Side-chain preferences of a nanobody against a DUF488 domain-containing protein

The surface that the nanobody covers on this DUF488 domain-containing protein is made of helix ends, the loops that follow them and a short piece of strand. It is rich in acidic side chains and also presents a tyrosine and exposed backbone. All structures and outcomes described here are computed predictions, and none has been tested in the laboratory.

The target sequence is: MVNFKTIGYGGRDSNSLIKALKEMNAEAVIDVRHKPYCGWNRDFCGEVLKDKLAAEGIDYLWISDLGNMSRDINKIKLVNEARGIEKVLSVATQYEYDTVVLLCAEADEKKCHRSYVRDKLAAAVNLPSFHPV

The starting nanobody (VHH) sequence is: QVQLVESGGGLVQPGGSLRLSCAASGFTFSDYRVNWYRQVPGQGLEWVTSIYRRGSALYADSVKGRFTVSRDNPKSTVSLQMNSLKPEDTGVYYCMARLSSSVGIQHWGQGTQVTVSS

Predicted complex (target, then binder):
């Protein structure tokens, strides 16, 4: 059964992010930012981050469908929740991931939609219609 | 003793082909995913391709359509077929096997030189 965790890069540099991902046994990082851009550290921009993680053997995908279009954390509105959930479950099945880490910017999980996405994914893997698990 | 040994490197003209092999011993190979990396002296490692336990593969954009990775779990080997080689593909190619259940457990080969030059 695939396990979903979350991480934010707030308060980290790329080396400490990678160290944390390794401690979490992350096989893949799913970037759930609406846009994979970081104005204060280019290392967290999607293409740069993808290359850094690949060098460490960690897969990276940006899934824009799971990006939050709302600026109000109390009113999460994902680009296309159902399609985004399906994409994550499909790649996790295809590559036999044991651990997938959802990434966004905020250090505080309560200020980011990533825990909402993690909970939706966890619920989806437990449905009788999910195949394979 | 754990070992990974690459072979099949060499000198080839642009447009040519090479087939690299990575032979594993001393561990349960079928539990590991295998990555290929390459390195030009003075530069960092560049990820080339991954092959997962059941044979699914992922490729860097720079090699898609030209390289094909495959594995033979009973023989504990991975092969990398490299076609339409370019001078930019020159480098030392390393295989790395990592345990799928614990990403901190990694085994590295010593590398094999690939040189693409006219």
């Amino acid at each position: 059964m695939v396990n979903f965790k979350t991480i934010g890069y707030g308060g980290r540099d790329s080396n400490s992010l990678i160290k944390a991902l390794k401690e979490m046994n992350a096989e893949a990082v799913i970037d759930v930012r609406h846009k994979p851009y970081c104005g204060w550290n280019r290392d967290f921009c999607g293409e740069v981050l993808k290359d850094k993680l690949a060098a460490e053997g960690i897969d990276y995908l940006w899934i824009s469908d799971l990006g939050n279009m709302s600026r109000d954390i109390n009113k999460i509105k994902l680009v296309n929740e159902a399609r985004g959930i399906e994409k994550v479950l499909s790649v996790a099945t295809q590559y036999e991931y044991d651990t997938v880490v959802l990434l966004c910017a905020e250090a505080d999980e309560k200020k980011c939609h990533r825990s909402y996405v993690r909970d939706k994914l966890a619920a989806a893997v437990n449905l009788p219609s999910f195949h394979p698990v | 003793q754990v070992q990974l040994v690459e072979s099949g490197g060499g000198l080839v003209q642009p447009g040519g082909s090479l087939r690299l092999s990575c032979a594993a011993s001393g561990f349960t190979f079928s539990d590991y995913r295998v990555n290929w990396y390459r390195q030009v002296p003075g530069q960092g490692l560049e990820w080339v391709t991954s092959i997962y336990r059941r044979g699914s593969a992922l490729y860097a954009d720079s090699v898609k359509g030209r390289f094909t990775v495959s594995r033979d779990n009973p023989k504990s080997t991975v092969s990398l077929q490299m076609n339409s080689l370019k001078p930019e593909d020159t480098g030392v190619y390393y295989c790395m096997a990592r345990l799928s259940s614990s990403v901190g457990i990694q085994h590295w080969g010593q590398g094999t030189q690939v040189t693409v030059s006219s």

Residues are numbered sequentially along each chain, without an antibody numbering scheme. In the starting model, the binder's CDR1 and CDR2 face target Asp59 and the stretch from Gln94 to Glu96, its framework rests against target Ala54, Ala55 and Gly57, and its CDR3 reaches target Asn25 and Glu27. Each candidate is made from, and compared with, the best design so far, called the parent sequence.

The first candidate carries S100D, at a CDR3 serine that only grazes target Glu27 and Asp98. The replacement is predicted to be very harmful. No reliable pose emerges, plausibly because the new carboxylate is repelled by these acidic neighbours.

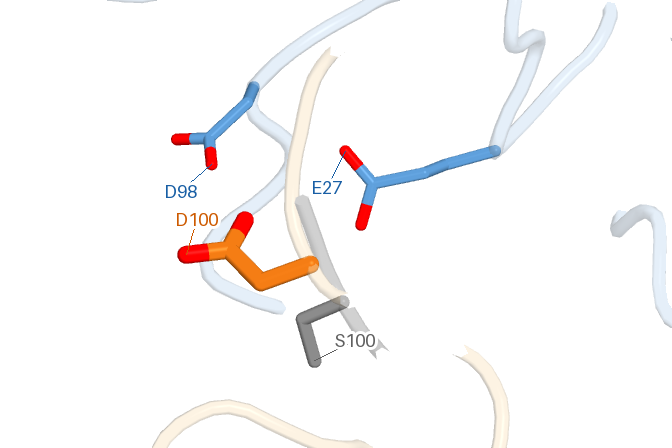
S100D is shown with the old side chain in gray, the new one in orange, and target Glu27 and Asp98 in blue. Each close-up shows one of several predicted models, with close polar atoms joined by dashes; the text counts only contacts that most of the models share.

S102Y changes a CDR3 serine in faint contact with target Asn25. It is predicted to be harmless but brings no gain, so the parent sequence stays. The tyrosine makes equally little contact, suggesting that its ring finds nothing to rest on.

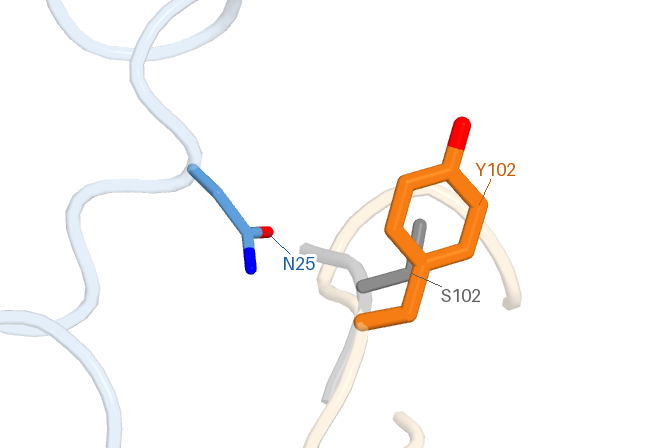
S102Y is shown beside target Asn25.

In CDR2, R54H is paired with S56R. Binder Arg54 lies against target Glu96 and forms a salt bridge with it, while binder Ser56 hydrogen-bonds to the backbone of target Gln94 and touches Tyr95. This candidate is predicted to bind far worse, and it cannot be placed with confidence. A mostly neutral histidine would weaken the salt bridge and an arginine may crowd the serine's site, but the effects cannot be separated.

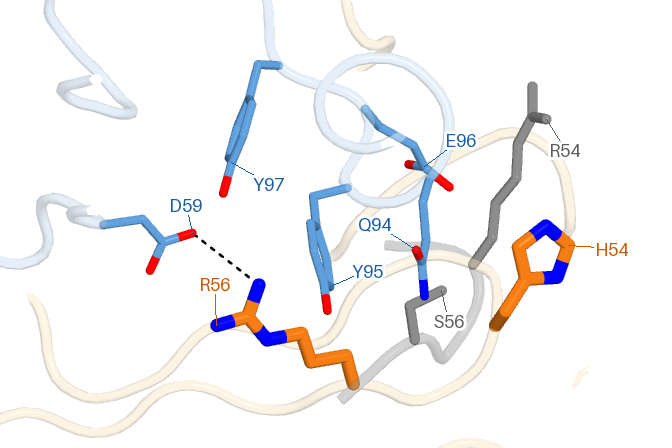
R54H and S56R are shown with target Asp59 and Gln94 to Tyr97.

Q106R replaces a CDR3 glutamine that brushes target Glu56. Predicted affinity is essentially unchanged, and the replacement is not kept. The arginine also scarcely reaches the glutamate, so its opposite charge apparently goes unused.

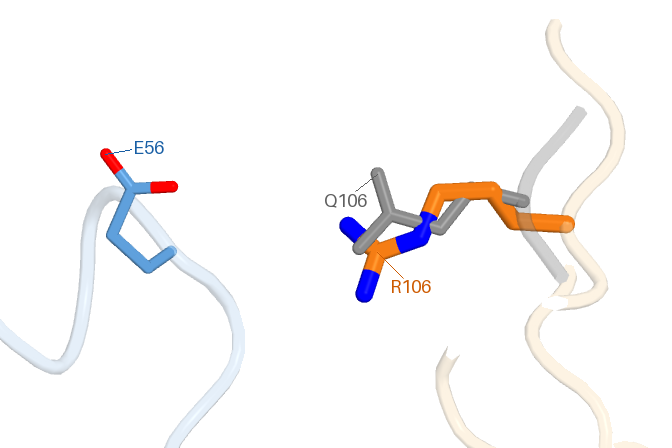
Q106R is shown near target Glu56.

The next candidate combines R33Y and L58V. Binder Arg33, in CDR1, forms a salt bridge with target Asp59, and binder Leu58, in CDR2, lightly touches target Asp59 and Tyr95. The predicted effect is strongly negative, with no dependable pose. Loss of the charge pair is a likely cause, although the valine may contribute.

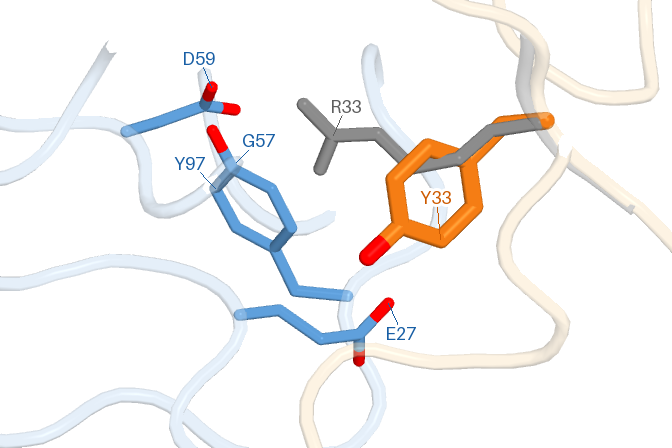
R33Y is laid onto the parent pose, with target Glu27, Gly57, Asp59 and Tyr97.

R53K is tried together with Q106R. Binder Arg53, in CDR2, holds target Glu96 through packing, a salt bridge and a hydrogen bond to its backbone, whereas binder Gln106 only skims target Glu56. The pair is expected to reduce affinity. Lys53 keeps the packing and salt bridge but loses the hydrogen bond. Arg106 now bonds to the backbone of target Glu56, yet sits near the like charge of target Lys22. Since Q106R alone is neutral, the lysine is the likelier cause, though that repulsion may add to it.

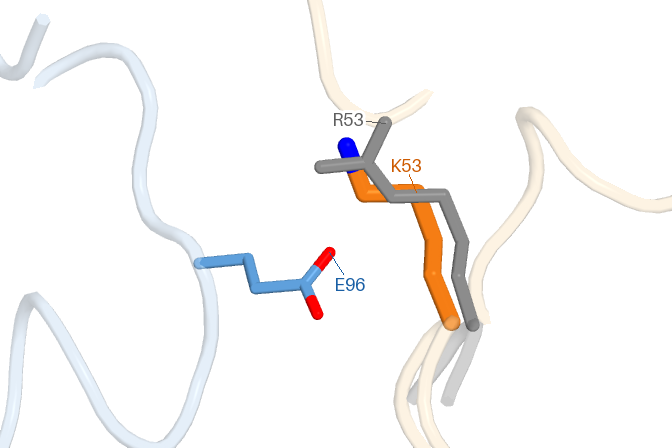
R53K is shown against target Glu96.

L58N alters the CDR2 leucine that barely reaches target Asp59 and Tyr95. This candidate is predicted to bind far better and becomes the parent sequence. Asn58 settles against target Tyr95. A compact amide may suit the polar surroundings of that ring better than leucine does, although so modest a change in contacts does not fully explain the gain.

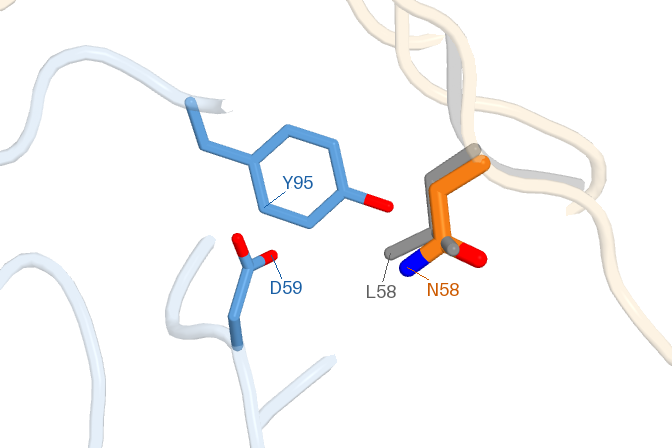
L58N is shown with target Asp59 and Tyr95.

On this background, R33P and R54S replace the binder arginines that pair with target Asp59 and Glu96, respectively; Arg54 here also touches target Val133. The combination is expected to hurt badly, and no convincing complex forms. Neither new residue can make a salt bridge, and proline may also distort CDR1.

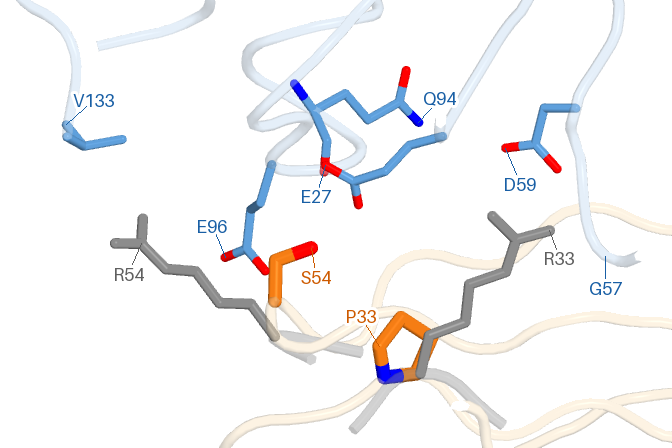
R33P and R54S are laid onto the parent pose, with target residues including Asp59, Glu96 and Val133.

R53I and R98L involve both CDR2 and CDR3. Binder Arg53 grips target Glu96, while binder Arg98 now forms a salt bridge with target Glu27 and a hydrogen bond to the backbone of Gly57. Predicted binding is far worse. Ile53 hardly reaches Glu96 and Leu98 merely rests on Gly57, although binder Arg33 gains a hydrogen bond to that glycine's backbone. The hydrophobic side chains presumably cannot make up for the lost polar contacts, but the share of each is unknown.

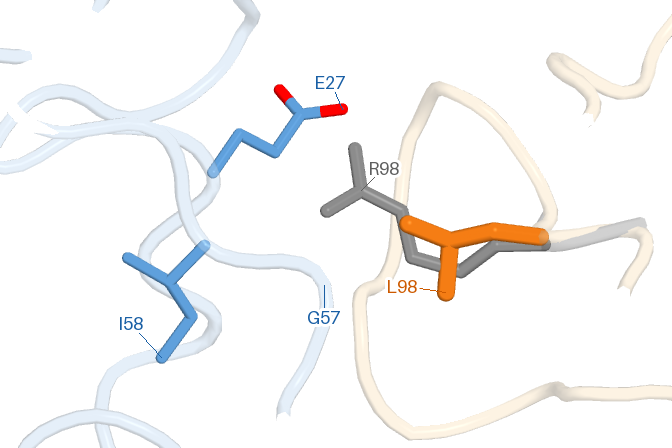
R98L is shown with target Glu27, Gly57 and Ile58.

S100A returns to the binder serine at the edge of target Glu27 and Asp98. The predicted effect is neutral, and the serine is retained. Alanine is just as loosely engaged, and added packing by binder Tyr37 and Val103 yields no net benefit. The serine hydroxyl thus seems dispensable, which points to charge or size as the trouble with aspartate.

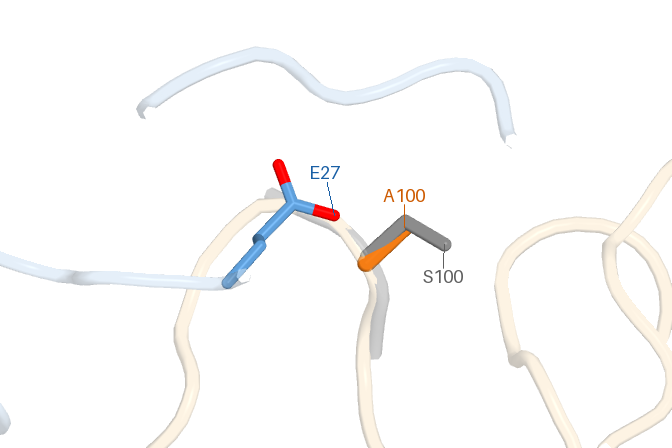
S100A is shown beside target Glu27.

R53G removes the binder side chain that bonds to both the carboxylate and the backbone of target Glu96. It is expected to reduce affinity sharply. Glycine keeps only a trace of contact, and this single replacement shows that the model depends on Arg53, probably for its reach and hydrogen bonding, and perhaps for loop stability.

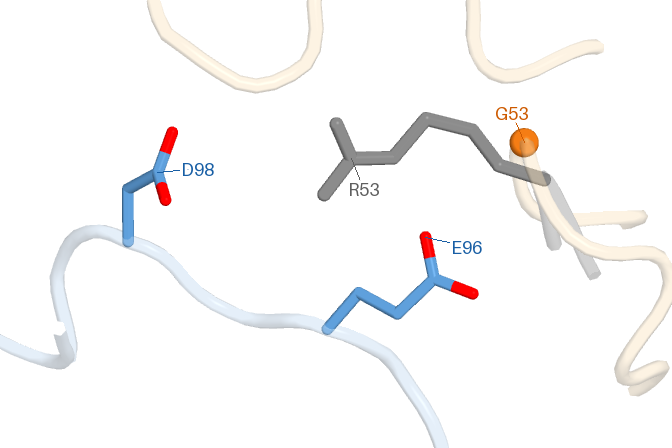
R53G is shown with target Glu96 and Asp98.

R54K changes the neighbouring binder arginine, which pairs with target Glu96 and leans on Val133. The replacement is predicted to be harmless, without improving on the parent sequence. Lys54 loses the valine contact but preserves the packing and salt bridge at Glu96, to which its backbone also hydrogen-bonds. A long, positive side chain appears sufficient here.

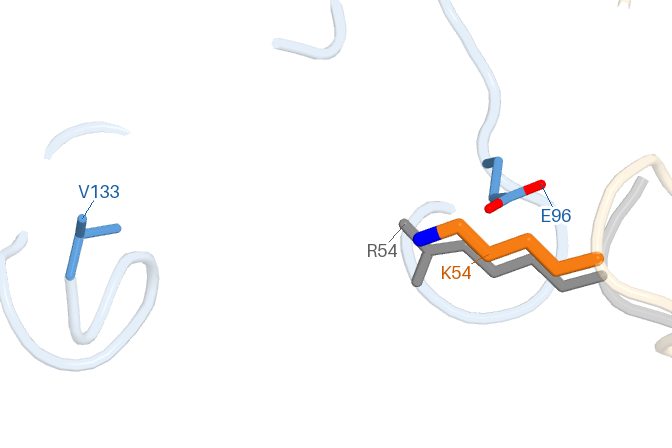
R54K is shown with target Glu96 and Val133.

Another candidate joins S56E and S101N. Binder Ser56 bonds to the backbone of target Gln94 and touches Tyr95, and the backbone of binder Ser101, in CDR3, bonds to target Asn25. Together the replacements are predicted to be very harmful. The glutamate lies against target Gln94 and Tyr95 and the asparagine against target Asp98, but the hydrogen bonds are gone. Either loss could be responsible, as could the added negative charge near an acidic surface.

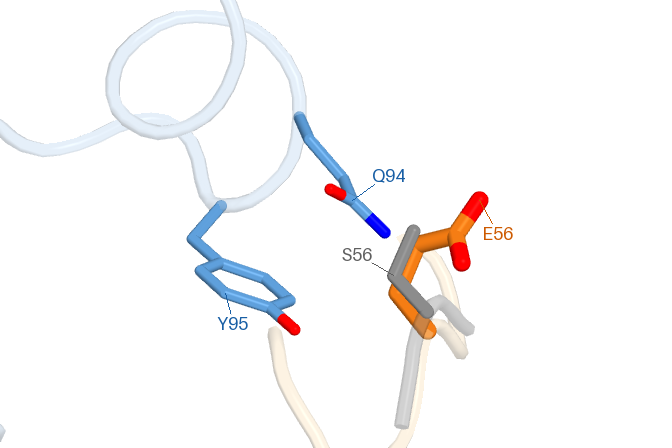
S56E is shown with target Gln94 and Tyr95.

R98Q and V103I both fall in CDR3. Binder Arg98 engages target Glu27 and the backbone of Gly57, while binder Val103 sits against target Asn25 and Glu27. The pair is expected to enhance affinity and is carried into the parent sequence. Gln98 gives up the salt bridge but keeps the hydrogen bond to Gly57 and packs against it. Ile103 retains a backbone hydrogen bond to Asn25 and extends its packing to target Lys22, Ala26 and Ile58. Elsewhere, binder Arg33 gains a bond to the Gly57 backbone, and binder Arg53 loses its salt bridge with target Glu96. Fuller packing by isoleucine is a plausible explanation, but neither replacement is tested alone.

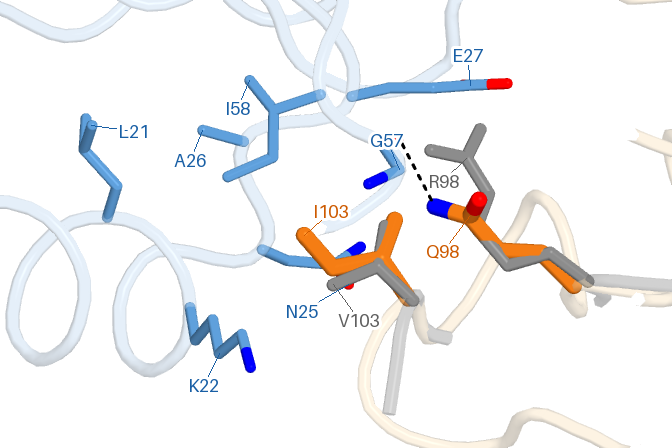
R98Q and V103I are shown with target residues including Lys22, Asn25, Glu27, Gly57 and Ile58.

Y52L is combined with R54H in CDR2. Binder Tyr52 hydrogen-bonds to target Asp59 and lies against Tyr95, and binder Arg54 pairs with target Glu96. The predicted effect is severely negative, leaving the pose uncertain. Leucine lacks the tyrosine's ring and hydroxyl, and histidine, unlike lysine, is not dependably charged, so either change may be at fault.

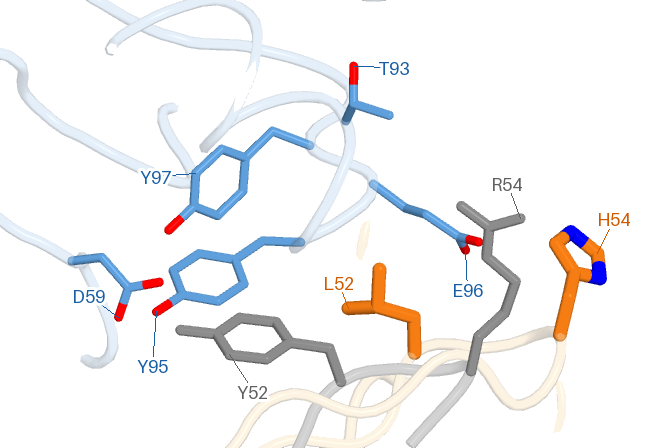
Y52L and R54H are shown with target residues including Asp59, Tyr95 and Glu96.

N58H and S100Y replace the binder asparagine resting on target Tyr95 and the serine bordering target Glu27 and Asp98. This candidate is predicted to bind much worse. His58 still meets Tyr95, while Tyr100 presses on target Ala26 and Glu27 and bonds to the backbone of Gly57. However, binder Gln98 loses its own bond to Gly57, and binder Arg53 loses packing and a backbone hydrogen bond with target Glu96. The bulky tyrosine may displace the binder, though a role for the histidine cannot be excluded.

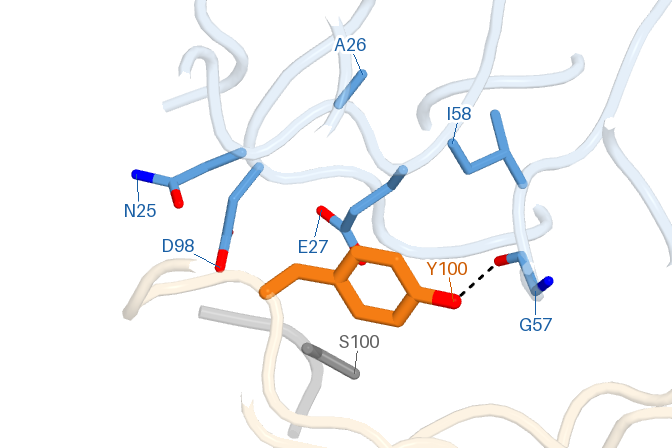
S100Y is shown with target residues including Ala26, Glu27, Gly57 and Asp98.

The best design overall carries L58N, R98Q and V103I. It is predicted to bind far better than the starting nanobody, and its interface is modelled with confidence.

Its sequence is: QVQLVESGGGLVQPGGSLRLSCAASGFTFSDYRVNWYRQVPGQGLEWVTSIYRRGSANYADSVKGRFTVSRDNPKSTVSLQMNSLKPEDTGVYYCMAQLSSSIGIQHWGQGTQVTVSS

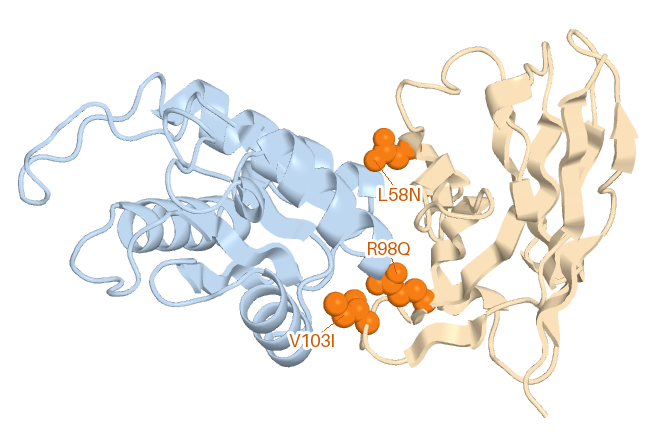
The final complex is shown with the target in pale blue, the binder in pale orange, and the side chains changed by L58N, R98Q and V103I as orange spheres.

Against this target, the predictions favor a binder that meets the acidic residues with well-placed positive charge. The clearest case is binder Arg53, which in the final model hydrogen-bonds to target Glu96 and pairs with Asp98, while binder position 54 accepts arginine or lysine opposite Glu96. Binder Arg33 and Tyr52 hold target Asp59, and binder Ser56 bonds to the backbone of target Gln94. These seem worth keeping, although they are varied only in paired replacements. Framework Tyr37 and Trp47 cover target Ala54 and remain untested.

The predictions also favor asparagine at binder position 58, against target Tyr95, and the combination of Gln98 and Ile103 in CDR3, with a small, neutral residue at position 100. Tyrosine at 102 and arginine at 106 offer no predicted benefit. The changes to avoid are negative charge beside the target's acidic loops, removal of the positive side chains in CDR1 and CDR2 and, more tentatively, bulk at binder positions 56 and 100.